# A minibinder against a methyltransferase surface

The starting design is a 91-residue minibinder that rests helices 1 and 3 against a helix and nearby loops of methylated-DNA--protein-cysteine methyltransferase from Nitratiruptoraceae.

Target: MYSGYYVSPIGIIEIVTNEQNLIHIHFVYEQNEEKINELILESKEWLRNYFSKKIVSFPVPLVKAKRDFSQRVREIVQKIPFGTCLTYQEVAMRSGNEKAAQAVGQIMKHNPYAIIVPCHRVISKQGIGGYNGGIEIKKKLLEFEGCGLINL

Starting design: SLSPEEKVHLEAMNAFAISMVYLKRIRLYRYEGDKEARVTAEEFKELLDKIKKVLKKLKKFPALKNQYEELDEFYRFLKKEKKKAKKEEAQ

A model of the two together, with the target as the first chain:
Amino acid sequence: MYSGYYVSPIGIIEIVTNEQNLIHIHFVYEQNEEKINELILESKEWLRNYFSKKIVSFPVPLVKAKRDFSQRVREIVQKIPFGTCLTYQEVAMRSGNEKAAQAVGQIMKHNPYAIIVPCHRVISKQGIGGYNGGIEIKKKLLEFEGCGLINL
Amino acid sequence: SLSPEEKVHLEAMNAFAISMVYLKRIRLYRYEGDKEARVTAEEFKELLDKIKKVLKKLKKFPALKNQYEELDEFYRFLKKEKKKAKKEEAQ
């Protein structure tokens, strides 16, 4: 396993890979010792582009979700443009099951890939909604992107 | 026109972009069996020489400290990869 840390304007981001795939990317409170490979460096460069508002494809292979529905939801969420938001119900509708908003919420709660699978762009009708990295990180990401939904 | 700081920032961005191409070639060669993707010791040397020049320029601008540290990390990793390529070519 390889690990690296990216210090962003919003918080410290931990990156964990094996030799071939990204395993996790998430916000943490402290840095630990790094073990660097090419995937960690590619992930750090992508984060640098993201925080410079340069939109590029993520270059490191992800591990596919075990369930087809979970994978479909992730693919829909990955297509939400920088600075825009969808509701859980809108994502469910795009997945082909408009009644699955709660299942979409659970998939977003267990998202192992912060920012890359931009679950922070998925909100409730009544406001910002939850986030597995905490609501303060979600607020900061939405403010950074200029999403315009903070006062819901 | 760009300021001296803005010019060096662009040089750093270009160095990152080229480094990303080489990192992808390393993955393709090592894990995908693409023998034509191999980065030679001479190609690593050329990239490392470019990066070293950019690092020297970055040091002059305190506002670009983060770019310096990030590019220096790439430099150290690619230097290790050059040693591996040189050893393989000697065999």

Binder Leu23, Phe74 and Phe77 gather around target Leu41. Around this hydrophobic patch, charged binder side chains pair with target Glu38, Glu42, Lys44 and Arg48.

All structures and outcomes here come from comparing computed models, not from measurement. Each variant carries one or two swaps in the binder and is judged against the parent sequence, meaning the best design so far.

## Charged residues around target Leu41

Binder Arg27 touches target Glu38 and Leu39 and forms a salt bridge with Glu42, while binder Glu73 touches target Leu41 and pairs with Lys44. What does R27I/E73L do?

Prediction: Computed binding goes down sharply, and the binder cannot be placed reliably. Neither aliphatic replacement can form a salt bridge, a likely cause, though the two effects cannot be separated.

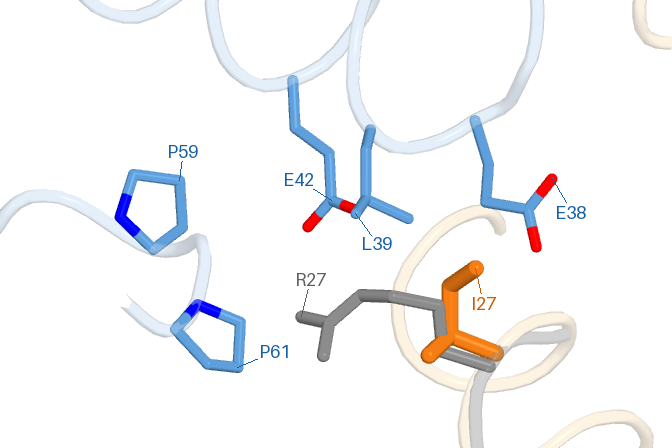
R27I near target Glu38, Leu39 and Glu42, overlaid on the parent's pose, with the old side chain gray, the new one orange and target residues blue. Each close-up shows one of several predicted models, with close polar atoms joined by dashes; the text counts only contacts that most of the models share.

Binder Lys24, on helix 1, makes no steady contact with the target. Does K24N matter?

Prediction: The variant scores far below the parent sequence, with no dependable binding position. The contacts do not explain this. Lysine may offer longer-range attraction to the acidic surface, or support the helix better than asparagine.

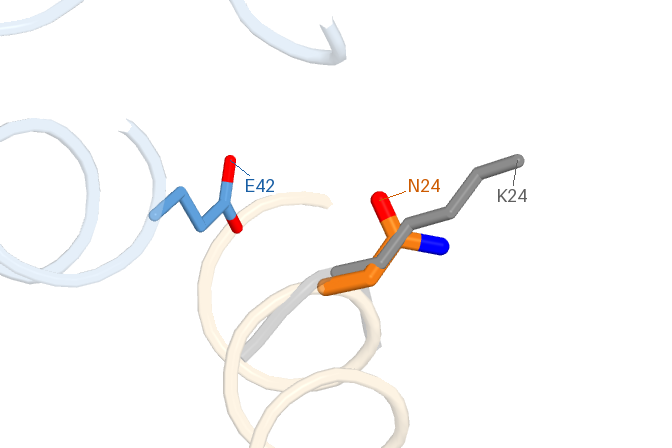
K24N near target Glu42.

Binder Phe74, on helix 3, rests against target Leu41. How does the combination K24N/F74Y fare?

Prediction: The modelled interaction gets much weaker, and its geometry is uncertain. K24N causes a large drop by itself, so this says little about the tyrosine.

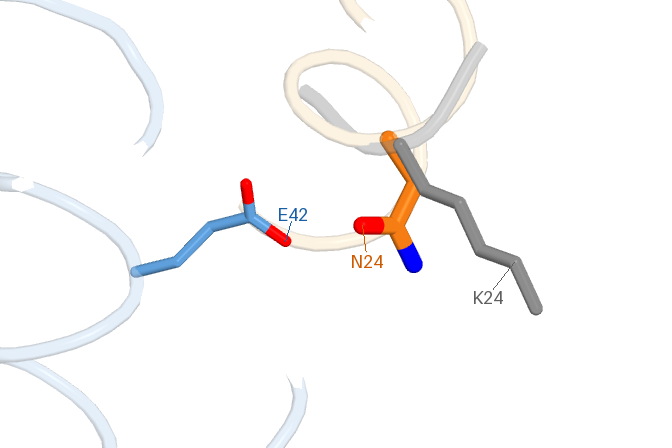
K24N from K24N/F74Y near target Glu42, overlaid on the parent's pose.

Binder Arg27 pairs with target Glu42, and binder Glu70 with target Arg48. What follows from R27K/E70W?

Prediction: The pair is predicted to be strongly deleterious, leaving no trustworthy arrangement. Lysine keeps the charge but lacks arginine's broad hydrogen-bonding head, while tryptophan replaces an acid with a bulky ring. Either could be responsible.

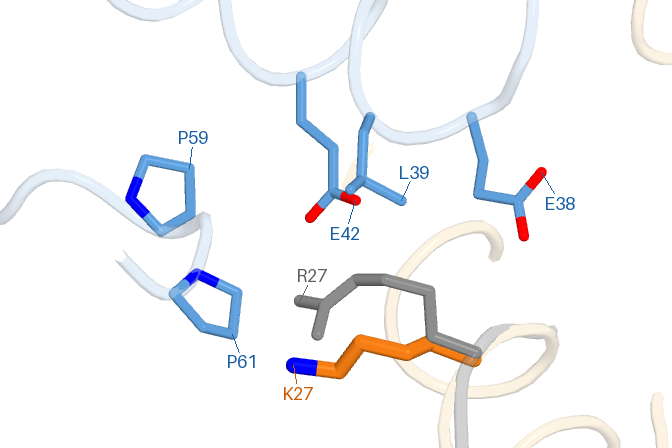
R27K near target Glu38, Leu39 and Glu42, overlaid on the parent's pose.

Besides touching target Leu41 and Lys44, binder Glu73 lies near the like charge of target Glu34. What happens with E73F?

Prediction: Computed binding falls steeply, and the binder's placement becomes unclear. Losing the salt bridge to target Lys44, or accommodating a ring, probably costs more than any relief from repulsion.

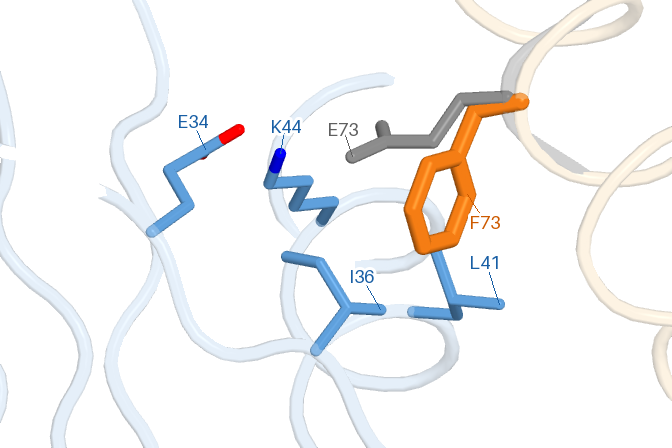
E73F near target Glu34, Leu41 and Lys44, overlaid on the parent's pose.

## Along the helix near target Glu45 and Arg48

Binder Met13 only grazes target Arg48. What is the effect of M13E?

Prediction: The modelled interaction gets stronger, and this variant becomes the parent sequence. Binder Glu13 forms a salt bridge with target Arg48, which apparently outweighs its closeness to the negative target Glu45.

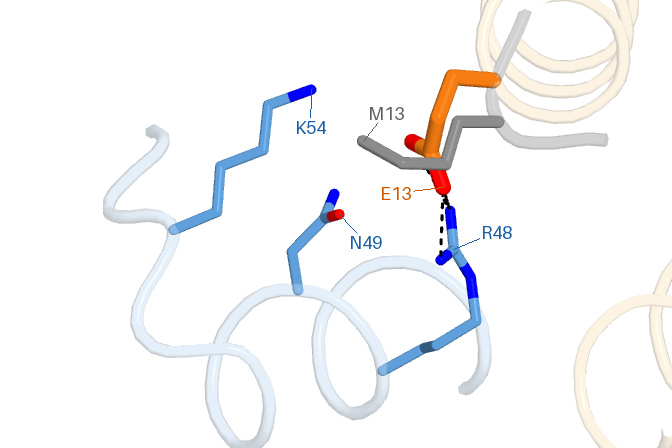
M13E near target Arg48, Asn49 and Lys54.

Binder Phe16 lies across target Glu45 and Arg48. How does F16I compare?

Prediction: It scores below the parent sequence. Binder Ile16 just brushes target Glu45 and no longer reaches Arg48. A flat ring probably covers the carbon stems of these charged residues better than a shorter, branched side chain.

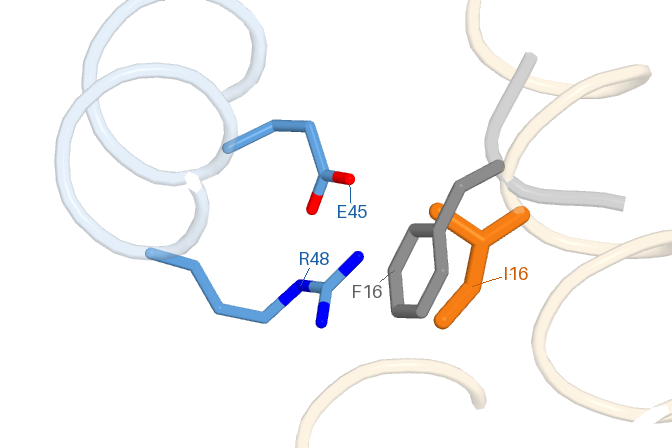
F16I near target Glu45 and Arg48.

Binder Met20 contacts target Glu42 and Glu45, and binder Glu73 pairs with target Lys44. What comes of M20Y/E73S?

Prediction: Computed binding goes far down, with no reliable model of the complex. Serine cannot keep the salt bridge, and tyrosine may crowd the target helix, but neither swap is tested alone.

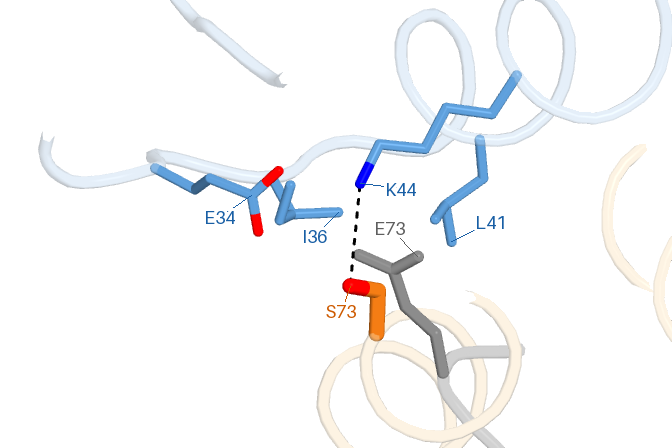
E73S near target Glu34, Leu41 and Lys44.

## The flanking loops and the ends of the site

Binder Tyr31 touches target Glu19 and Gln20, with a backbone hydrogen bond to the latter. At the other end, binder Glu70 pairs with target Arg48, close to target Glu45. What does Y31T/E70D do?

Prediction: The variant scores far above the parent sequence, and both swaps are carried forward. Binder Thr31 still touches target Gln20, while binder Asp70 hardly reaches target Arg48. Elsewhere, binder Ile26 now meets target Glu38, and binder Arg27 meets target Pro61. The smaller side chains may let helix 1 settle more closely, though neither can take sole credit.

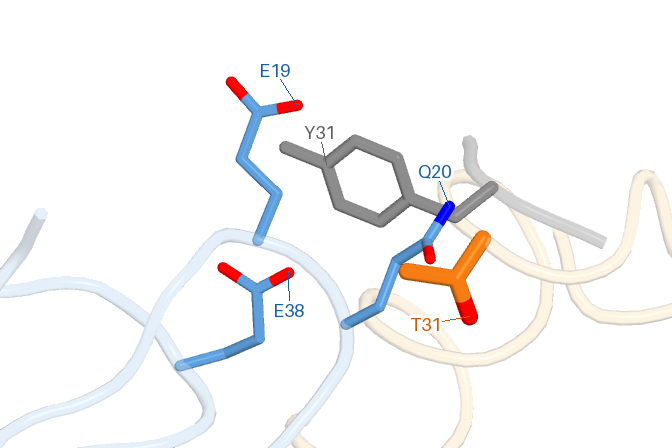
Y31T near target Glu19, Gln20 and Glu38.

Binder Arg27 now touches target Leu39 and Pro61, pairs with Glu42 and hydrogen-bonds to the backbone of Pro59. Binder Phe16 still covers target Glu45 and Arg48. How does F16N/R27F fare?

Prediction: The modelled interaction gets far weaker, and no placement is convincing. Phenylalanine cannot reproduce arginine's polar bonds, and asparagine offers less surface than a ring, so both may contribute.

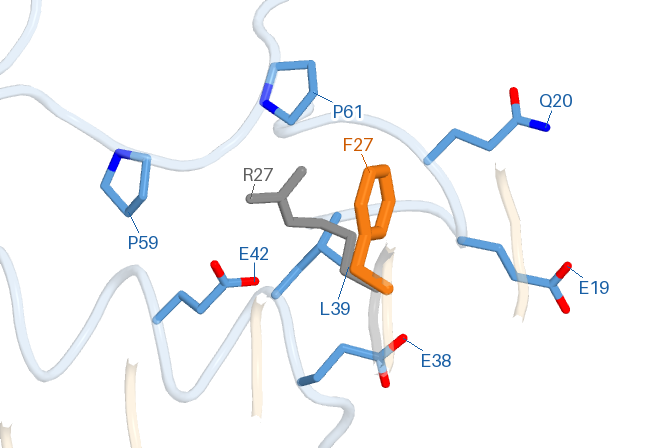
R27F near target Glu42, Pro59 and Pro61, overlaid on the parent's pose.

Binder Glu13 pairs with target Arg48, while binder Phe77 nestles among target Ile36, Asn37, Glu38 and Leu41. What about E13V/F77L?

Prediction: These swaps are predicted to be highly deleterious, and the binding geometry is unresolved. Valine gives up a salt bridge, and leucine may fill the ring's space poorly.

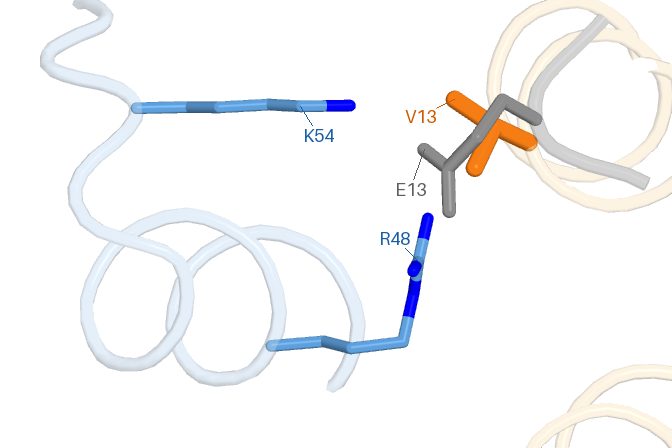
E13V near target Arg48 and Lys54, overlaid on the parent's pose.

Binder Arg27 links target Glu42 to the Pro59 loop, and binder Thr31 touches target Gln20. What results from R27N/T31S?

Prediction: Computed binding drops a long way. The binder adopts a different pose, with its Asn27 against target Gln89, Glu90 and Met93, and its Ser31 against target Gln89. Losing the arginine plausibly releases it from the original site, although that swap is not isolated.

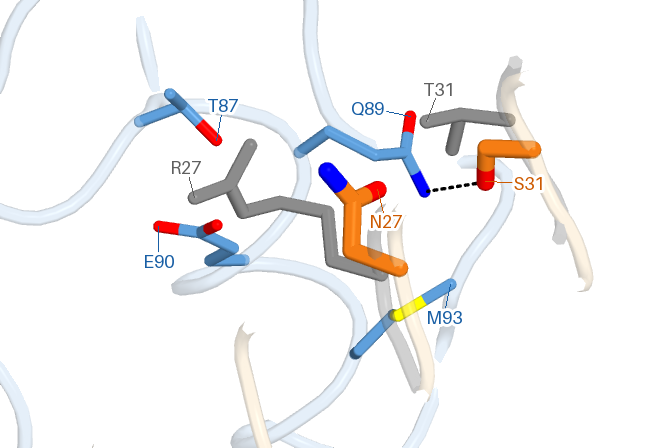
R27N/T31S near target Gln89, Glu90 and Met93, with the parent overlaid on the variant's pose.

## Across the face of the target helix

Binder Phe16 lies on target Glu45 and Arg48, and binder Arg30 pairs with target Glu38. How does F16E/R30K compare?

Prediction: It scores far below the parent sequence. Binder Lys30 keeps the bridge to target Glu38. Binder Glu16 and Asp70 both pair with target Arg48, while binder Glu13 loses that partner. The new bridges seemingly do not make up for losing the ring and placing an acid beside target Glu45, though R30K may also contribute.

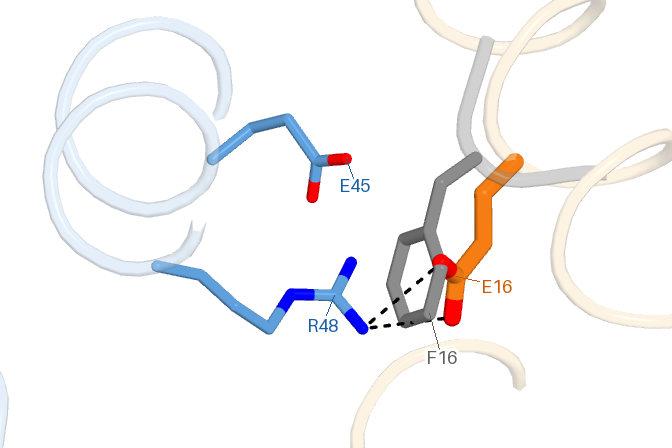
F16E near target Glu45 and Arg48.

Binder Met20 touches target Glu42 and Glu45, while binder Phe74 contacts target Leu41 and Glu45. What happens with M20A/F74Y?

Prediction: Computed binding goes up, and both swaps join the parent sequence. Binder Tyr74 keeps the ring's contacts and adds hydrogen bonds to the side chain and backbone of target Glu45, which binder Ala20 only skims. The hydroxyl may supply the gain and alanine may make room for it, but their separate effects are unknown. The earlier drop with K24N/F74Y probably reflects K24N.

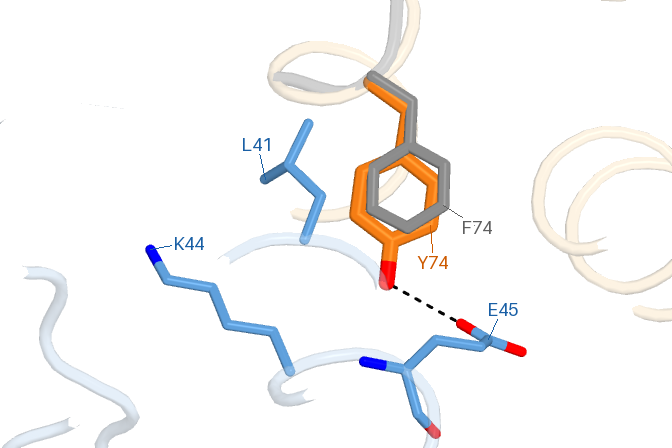
F74Y near target Leu41, Lys44 and Glu45.

Binder Phe16 covers target Glu45 and Arg48, and binder Phe77 sits between target Leu41 and the Ile36 loop. What does F16R/F77S do?

Prediction: The modelled interaction weakens greatly, leaving the binder's position in doubt. Removing both rings likely strips away packing, and the new arginine may repel target Arg48.

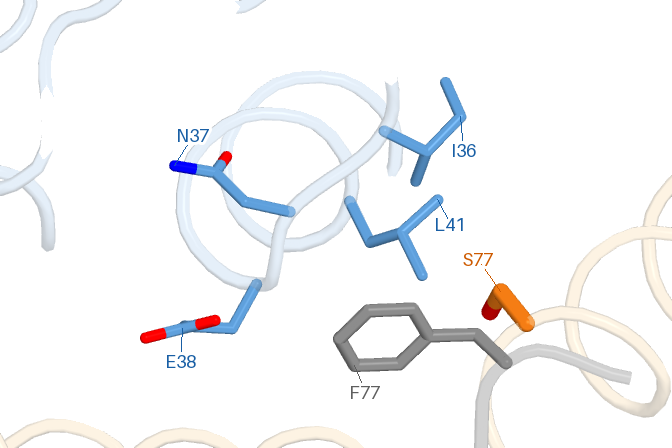
F77S near target Ile36, Asn37, Glu38 and Leu41, overlaid on the parent's pose.

Binder Glu73 touches target Leu41 and pairs with Lys44, with target Glu34 nearby. What does the charge reversal E73R bring?

Prediction: The swap is predicted to be strongly deleterious. Binder Arg73 pairs with target Glu34 but sits near the positive target Lys44, and binder Tyr74 loses its packing against target Glu45. Together with E73F, this suggests that target Lys44 is the more valuable partner.

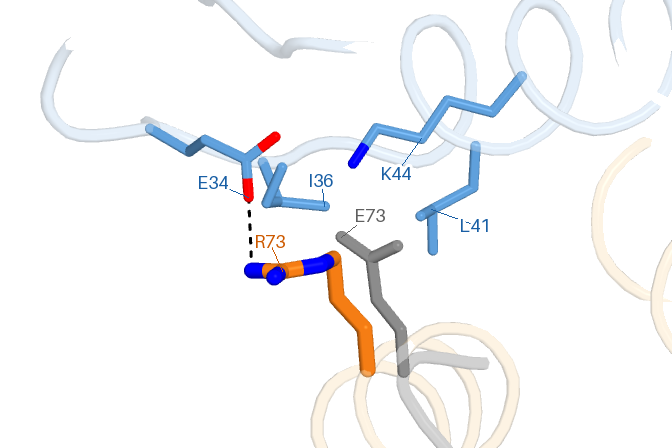
E73R near target Glu34, Leu41 and Lys44.

## The whole interface

The best design carries M13E/M20A/Y31T/E70D/F74Y. It scores far above the starting design, and its interface is predicted with confidence.

Final design: SLSPEEKVHLEAENAFAISAVYLKRIRLYRTEGDKEARVTAEEFKELLDKIKKVLKKLKKFPALKNQYEDLDEYYRFLKKEKKKAKKEEAQ

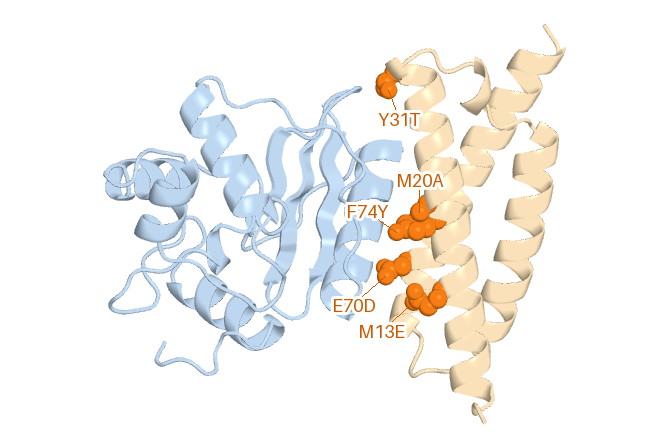
The final complex, with the target pale blue, the binder pale orange and side chains that differ from the start as orange spheres.

The predictions favor a binder that surrounds target Leu41 with Leu23, Tyr74 and Phe77, and lays an aromatic Phe16 across target Glu45 and Arg48. Hydrogen-bonding Tyr74 is favored together with a small Ala20, and the binder's compact Thr31 and Asp70 are likewise favored as a pair.

Around that core, the models prefer matched charges: binder Glu13 for target Arg48, binder Arg27 for target Glu42, binder Arg30 for target Glu38, and binder Glu73 for target Lys44.

The clearest binder swaps to avoid are F16I, K24N, E73F and E73R, each of which lowers computed binding alone. Every variant that replaces binder Arg27 or Phe77 also scores far lower, so both are best kept, although that evidence comes only from paired swaps.